# Designing an antibody Fv against a Bacillota VRR-NUC domain-containing protein

Target sequence: MRERDVEQYLKKQIKDRGGKSWKWTSPGVRGVPDQILTLPNGLVVFVEVKEENGRLRPDQQRVLDVLDALNQDTYVVYGKEGVDNLICDLEAWGMFDNGAR

Starting Fv (numbered sequentially along each chain, with H: for heavy, L: for light and no prefix for target residues): VH: EVQLQQSGTVLARPGASVKMSCEASGYTSKLSLMHWLKKRPGQGLEWIGTILLYNGATSYNQRFKGKAKLTAVTSTSTAYMELSSLTNEDSAVYYCTRNGYKDPRSINLKYWGQGTTLTVSS VL: DIQMTQTTSSLSASLGDRVTISCRASQDISKSLTWYQQKPDGTVKLLIYYADTLQSGVPSRFSGSGSGTDYSLTISNLEQEDVANYFCQQSRSSTLTFGGGTKLEIK

The predicted pose of the binder on its target:
């Protein structure tokens, strides 16, 4: 599964559960996470999407570290199974419950 | 900046229970996982368990089920560990740690508390 | 549980040396291995995760390698501040386990 396919799979899984996954681009800053998730419970999660055998680049790692140090929820997913695991975690933690919208 | 502040040294008798704390500085993300570790002299670290600060969900090392109980108070970003039925084997330094960004291929324990020393003596 | 073994418990080297610290798992851990540095004052710093990914802010003279059951931490151009205990951790299984550590001293 190519990285773009993994990204589309994530978008569908989030949409099906009442959230939205937004493609994030940041002019002048390299390495921002690919997606920002906005979830029904008000949670925002920054997600770096990789194909199954992908690796984080150093600039991506640095941005993830900055977001983490600023107490943002940050997650890396690898392939379709990585998306399934993230969705499973978010469901288990109740992050799709109580959709206010 | 994330900082973890642990409670002070504890002296206890065999058979007692103790409760120690770990406070994350300031604001904490909703997906923050706090891990507890045990360090005895001459041994490697042992993982005790993990708690999700947001809702108190726990995962325990089977070896510590019944010995350790993890709780959290989300409003103060504080995790607690209670150790029960203390023996000499529970004398150790106990650490709390928080992961960095979540990467499922390798857990990275980025932030560490200073440790809490527990001495159990008759 | 997956056993993590660091057979060298202490290591002496000179400033500027290149040292290698080894860690072995009892079964394949698929590079789910992290290296830590614990200074004499007790503070712990993450160095490398996923076997060879250098943590931000860690000097490039630290590097990791390995796969399967055998992993190594290499410190090039050894400096006085590198006096510490170095230990590994696997996260392949849900039960995290740690190596016993290798204490590095400078002569």

All structures and mutation effects described here are inferred from computer predictions rather than measured.

## CDR-H3 and the target helix

Q: In the starting design, H:Lys110 forms a salt bridge with Asp65. What comes of mutating H:lysine 110 to tyrosine?

A: The mutation is predicted to be harmful, so the starting design remains the incumbent. Tyrosine finds no lasting contact, and two CDR-H3 hydrogen bonds disappear. Asp65 probably favors a positive partner.

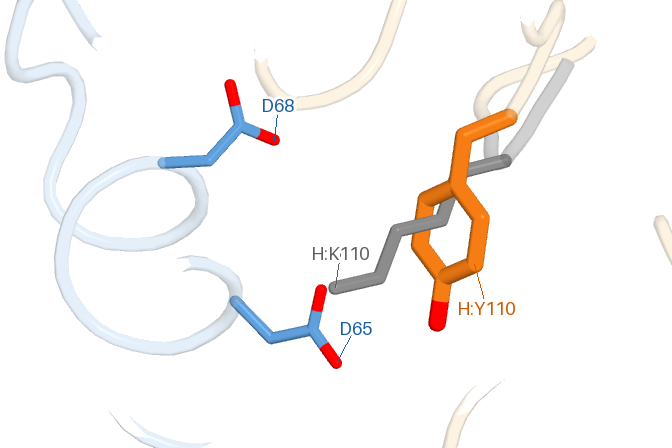
H:lysine 110 to tyrosine near Asp65 and Asp68, with the old side chain gray, the new one orange and target residues blue. Dashes in these pictures mark polar contacts in a single prediction; the description keeps to bonds found in a majority of the models.

Q: H:Arg98 makes a salt bridge with Asp68. What about H:arginine 98 to tyrosine?

A: This candidate is expected to be a weaker binder and is dropped. The ring makes no consistent target contact, and gains elsewhere apparently cannot replace the charge pair.

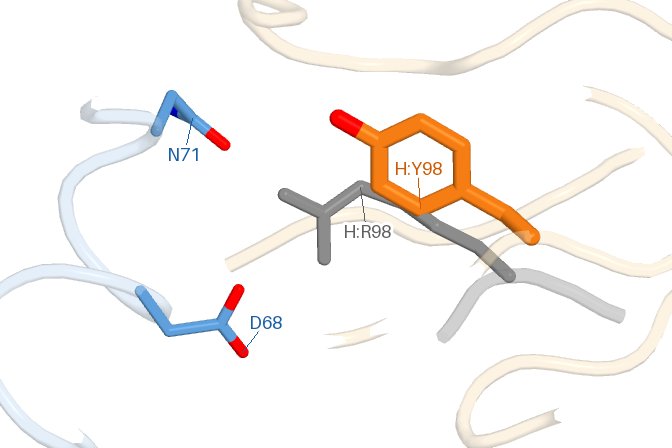
H:arginine 98 to tyrosine, with Asp68 and Asn71.

Q: H:Tyr101 nestles among Leu56, Leu64, Asp65 and Val76. How does H:tyrosine 101 to histidine fare?

A: Predicted binding is weaker, and tyrosine stays. Histidine reaches only Thr74 and Val76, suggesting that a smaller, more polar ring covers this largely hydrophobic patch poorly.

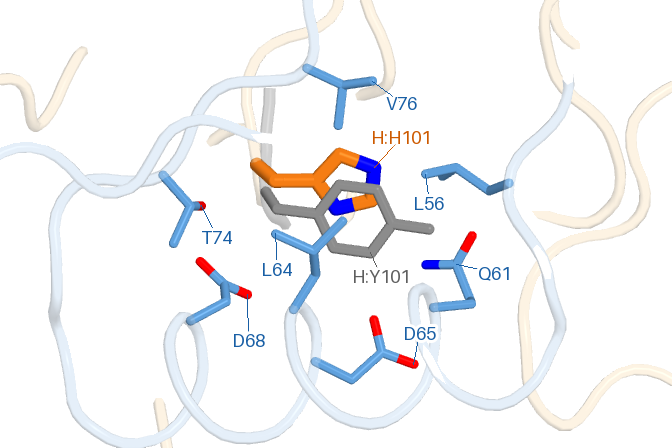
H:tyrosine 101 to histidine, among Leu56, Leu64, Thr74 and Val76.

## CDR-L2 and CDR-H2

Q: L:Ser56 hydrogen-bonds to Asp65. What follows from L:serine 56 to asparagine?

A: It is predicted to be harmless, but without a gain it is not adopted. Asparagine preserves the bond, which may be enough even though L:Gln55 loses its own bond to Asp65.

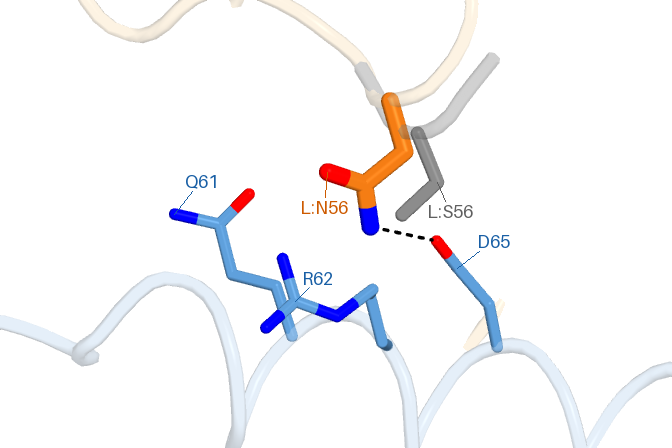
L:serine 56 to asparagine, beside Gln61, Arg62 and Asp65.

Q: H:Leu52 rests against Trp93. What does H:leucine 52 to methionine do?

A: Expected binding is about the same, and the incumbent stands. Methionine also lies against Trp93, so either hydrophobic side chain seems to serve.

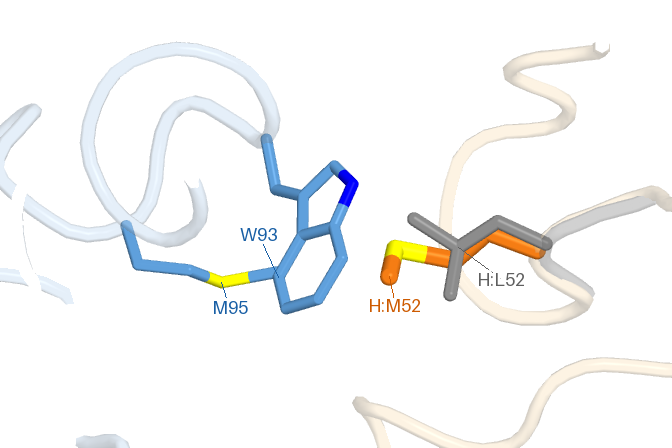
H:leucine 52 to methionine, with Trp93 and Met95.

## CDR-H3 and the surrounding loops

Q: H:Asn99 grazes Asp68, and H:Pro104 leans on Tyr78. What if H:asparagine 99 to glutamine accompanies H:proline 104 to alanine?

A: The pair is predicted to be neutral and is not kept. Glutamine remains peripheral, while alanine forms a backbone hydrogen bond with Val76. Contacts lost at Asn71, Asp73 and Arg55 may offset that bond.

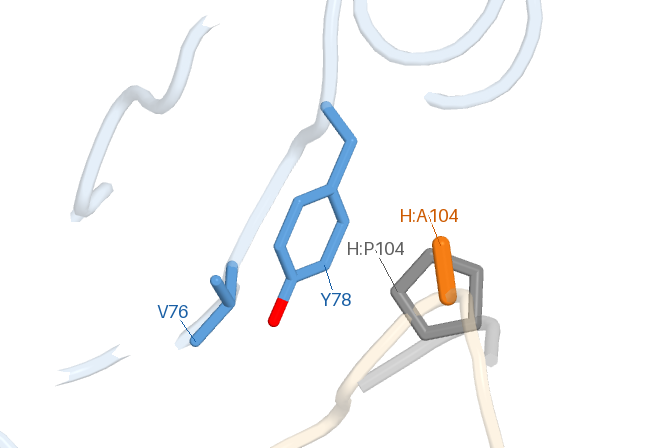
H:proline 104 to alanine, with Val76 and Tyr78.

Q: H:Asp103 touches Tyr78 and hydrogen-bonds to it. How does H:aspartate 103 to glutamate compare?

A: The candidate is predicted to bind about equally well, so aspartate stays. Glutamate retains both interactions, suggesting room for a longer acid.

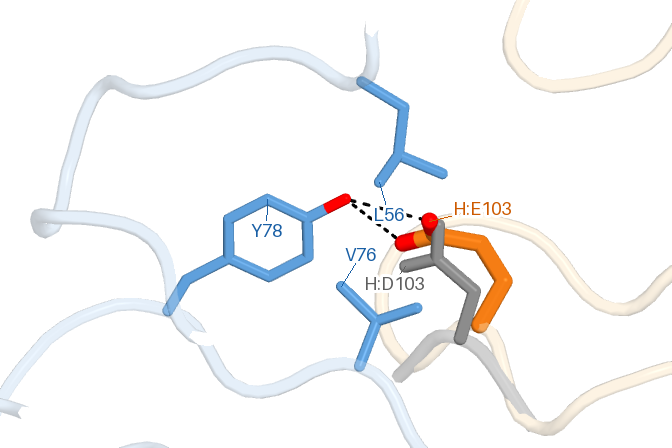
H:aspartate 103 to glutamate, near Leu56, Val76 and Tyr78.

Q: H:Lys30 lies against Leu43, its backbone hydrogen-bonded to Asp73. What about H:lysine 30 to arginine?

A: This is predicted to be harmless, leaving the incumbent in place. Both contacts persist, probably because arginine offers a similar aliphatic stem.

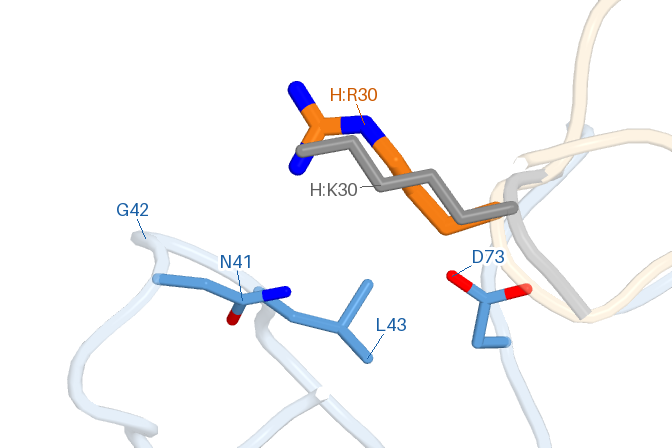
H:lysine 30 to arginine, beside Gly42, Leu43 and Asp73.

Q: H:Asn99 only brushes Asp68. What is the effect of H:asparagine 99 to aspartate?

A: Little change in binding is expected, and asparagine stays. Aspartate is equally marginal, perhaps too far from Asp68 for repulsion to matter.

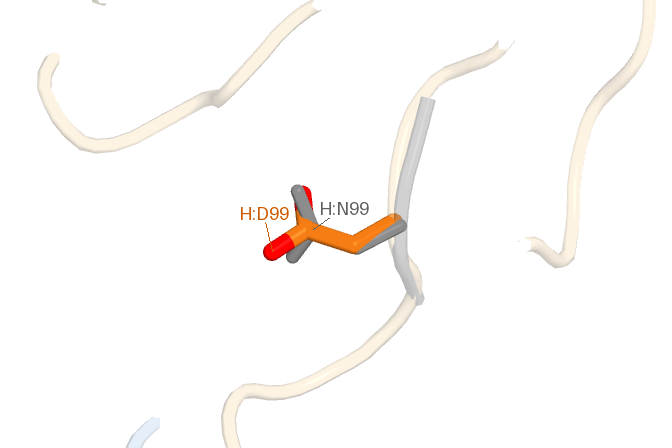
H:asparagine 99 to aspartate, with no target residue near enough to draw.

Q: The ring of H:Tyr101 meets Leu56, Leu64, Asp65 and Val76. What happens with H:tyrosine 101 to glycine?

A: The candidate is predicted to bind far more weakly and is discarded. Glycine gains a backbone hydrogen bond to Asp68 but loses the ring's packing, and H:Asp103 and H:Pro104 let go of Tyr78. As with histidine, poor coverage of the patch is the likely cause, perhaps compounded here by flexibility.

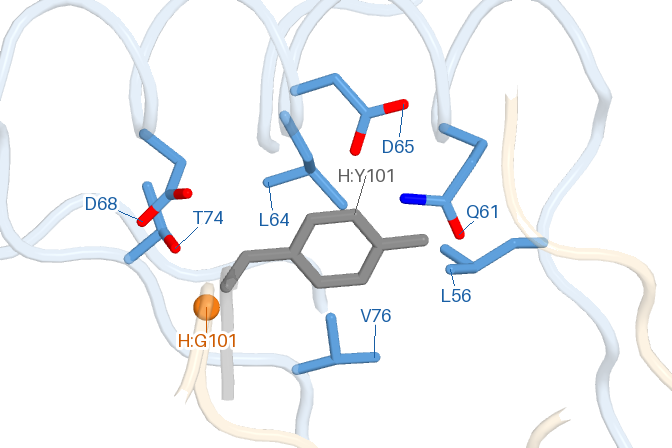
H:tyrosine 101 to glycine, among Leu56, Leu64, Asp68 and Val76.

Q: H:Arg105 sits against Tyr78 and hydrogen-bonds to the Gly54 backbone. How does H:arginine 105 to phenylalanine fare?

A: A weaker binder is expected, so arginine remains. Phenylalanine still meets Tyr78, but its side chain cannot donate a hydrogen bond, a loss that seems to outweigh new light-chain contacts.

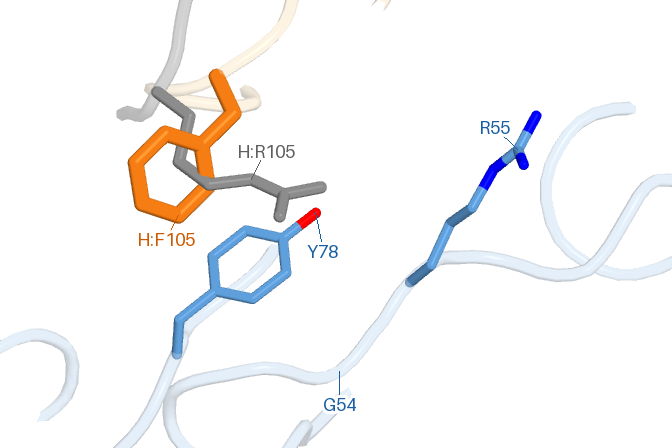
H:arginine 105 to phenylalanine, with Gly54, Arg55 and Tyr78.

Q: H:Pro104 contacts Tyr78. What does H:proline 104 to alanine do alone?

A: It is predicted to be neutral and is not adopted. Alanine, which has the backbone NH that proline lacks, again bonds to Val76. Hydrogen bonds lost at Gly54 and Arg55 may cancel the benefit.

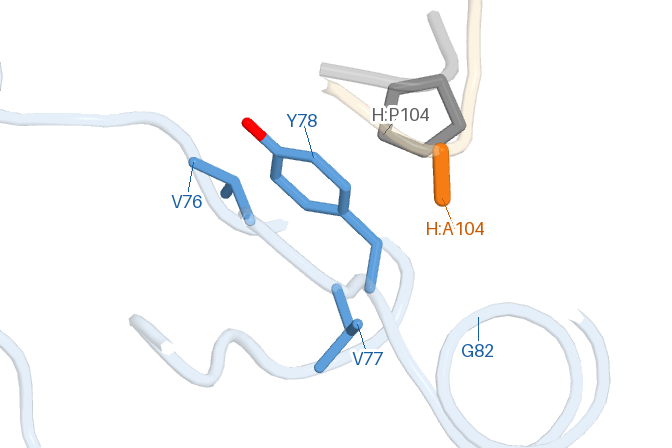
H:proline 104 to alanine, near Val76, Val77, Tyr78 and Gly82.

Q: H:Lys102 pairs its backbone with those of Thr74 and Val76 and lies along Tyr75. What comes of H:lysine 102 to leucine?

A: The mutation is predicted to be helpful, and this candidate becomes the incumbent. Leucine keeps the Tyr75 contact and the Val76 bond, while H:Pro104 shifts from Tyr78 to Tyr75. Leucine plausibly covers the aromatic ring without the cost of partly burying a charge.

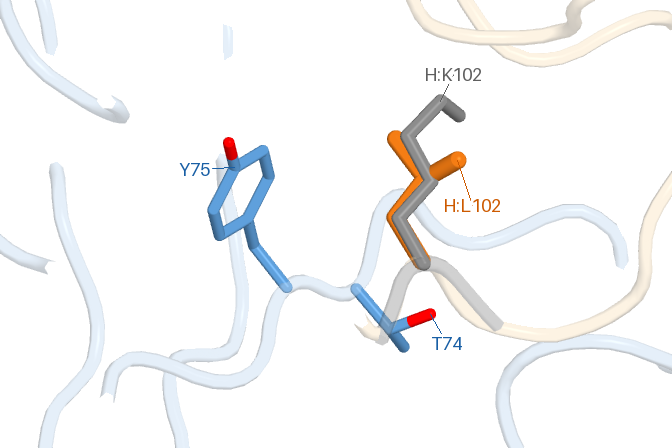
H:lysine 102 to leucine, beside Thr74 and Tyr75.

Q: H:Asp103 now touches Val76 and Tyr78, hydrogen-bonding to the latter, and L:Thr53 hydrogen-bonds to Arg55. What about H:aspartate 103 to phenylalanine with L:threonine 53 to glutamate?

A: Together they are predicted to be harmful, and neither is kept. Phenylalanine adds contact with Leu56 and glutamate rests against Arg55, but both hydrogen bonds vanish. Either loss could be responsible.

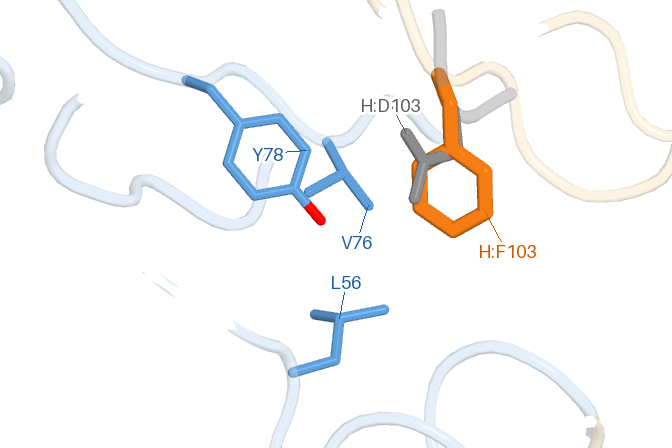
H:aspartate 103 to phenylalanine, with Leu56, Val76 and Tyr78.

Q: H:Tyr54 touches Met95, and H:Pro104 touches Tyr75. What follows from H:tyrosine 54 to phenylalanine plus H:proline 104 to isoleucine?

A: This candidate is predicted to bind more weakly and is set aside. Phenylalanine keeps the Met95 contact. Isoleucine bonds to Val76 through its backbone and reaches Asn85, while H:Asp103 leaves Val76. Isoleucine may be too bulky here, though neither mutation is tested alone.

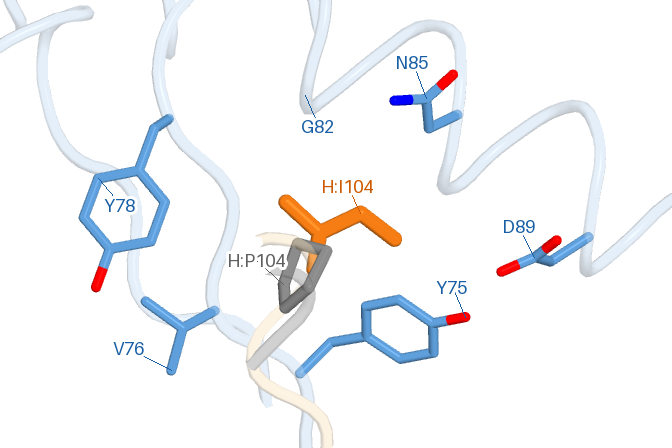
H:proline 104 to isoleucine, near Tyr75, Val76, Gly82 and Asn85.

Q: H:Arg98 still pairs with Asp68. How does H:arginine 98 to asparagine compare?

A: A much weaker binder is expected, and the incumbent holds. Asparagine has no stable target contact, and H:Tyr27 parts from Asn71. Both neutral replacements lose the salt bridge, which points to arginine's charge and reach.

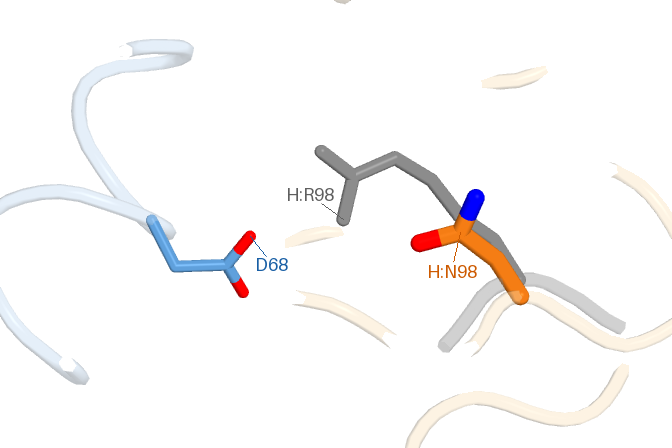
H:arginine 98 to asparagine, with Asp68.

Q: H:Lys30 contacts Leu43 and Asp73, while H:Pro104 meets Tyr75. What happens with H:lysine 30 to phenylalanine and H:proline 104 to threonine?

A: The candidate is predicted to bind more tightly, and both mutations join leucine in the incumbent. Phenylalanine spreads over Gly42, Leu43 and Met95, keeping the backbone bond to Asp73. Threonine touches Tyr75, Val77 and Gly82 and hydrogen-bonds to the backbones of Val76 and Tyr78. Either mutation or both could explain the gain, which comes despite lost Asn71 contacts.

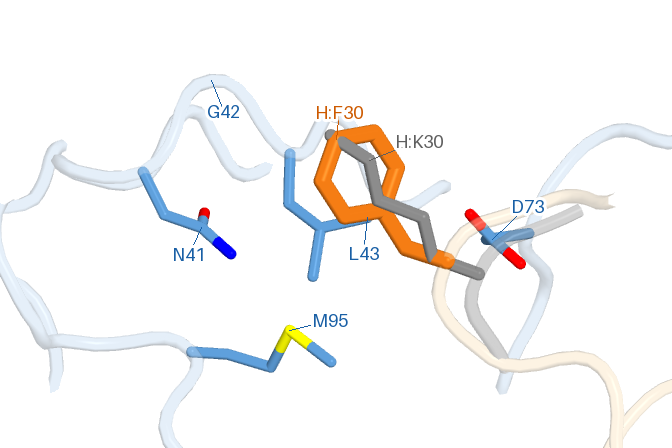
H:lysine 30 to phenylalanine, beside Gly42, Leu43, Asp73 and Met95.

Q: H:Thr104 sits among Tyr75, Val77 and Gly82, bonded to Val76 and Tyr78. What does H:threonine 104 to serine do?

A: It is predicted to be helpful, giving a new incumbent. Serine still bonds to Val76 and Tyr78 and touches Gly82, and its backbone gains a hydrogen bond to Asn85. Shedding the methyl group may let the loop settle better, although some packing and the H:Asp103 bond to Tyr78 are lost.

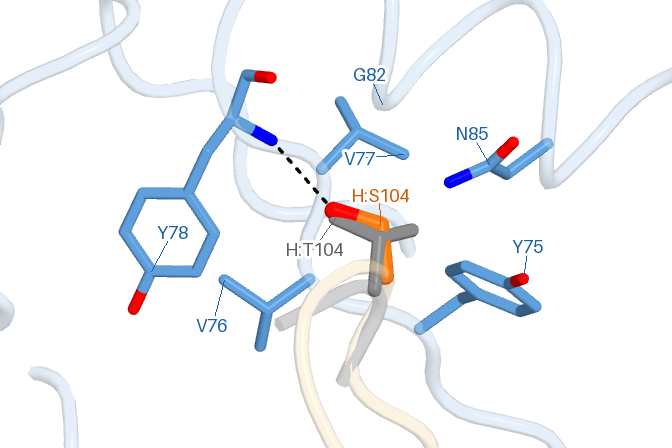
H:threonine 104 to serine, with Val76, Tyr78, Gly82 and Asn85.

## The whole interface

The best design carries H:lysine 30 to phenylalanine, H:lysine 102 to leucine and H:proline 104 to serine, and is expected to be a far stronger binder than the start.

Final sequence: VH: EVQLQQSGTVLARPGASVKMSCEASGYTSFLSLMHWLKKRPGQGLEWIGTILLYNGATSYNQRFKGKAKLTAVTSTSTAYMELSSLTNEDSAVYYCTRNGYLDSRSINLKYWGQGTTLTVSS VL: DIQMTQTTSSLSASLGDRVTISCRASQDISKSLTWYQQKPDGTVKLLIYYADTLQSGVPSRFSGSGSGTDYSLTISNLEQEDVANYFCQQSRSSTLTFGGGTKLEIK

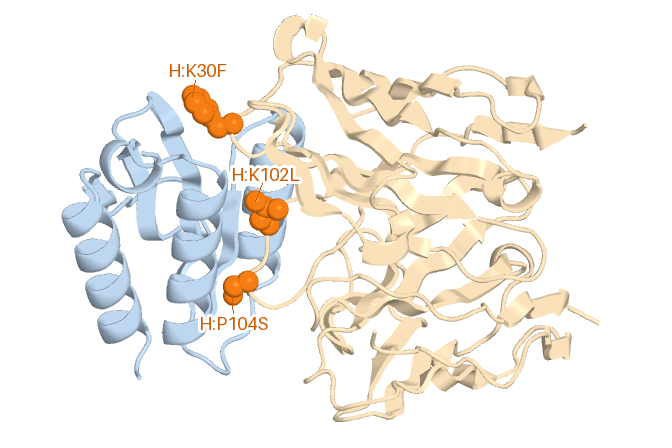
The final complex, with the target pale blue, the binder pale orange and side chains that differ from the start as orange spheres.

The predictions favor positive residues facing the target's helix, with H:Arg98 opposite Asp68 and H:Lys110 opposite Asp65, and a large aromatic, H:Tyr101, over Leu56, Leu64 and Val76. Along the strand from Thr74 to Tyr78, they favor backbone pairing, hydrophobic H:Leu102, small polar H:Ser104, and H:Arg105 rather than phenylalanine. H:Phe30, H:Leu31 and H:Leu52 cover the hydrophobic surface of Leu43, Trp93 and Met95, though the separate value of H:Phe30 is unknown.

The predictions argue most strongly against neutralizing H:Arg98 or shrinking H:Tyr101, and also against giving up the H:Lys110 salt bridge. Bulky hydrophobic replacements for H:Asp103 or H:Ser104 look unpromising, but that evidence comes only from paired mutations.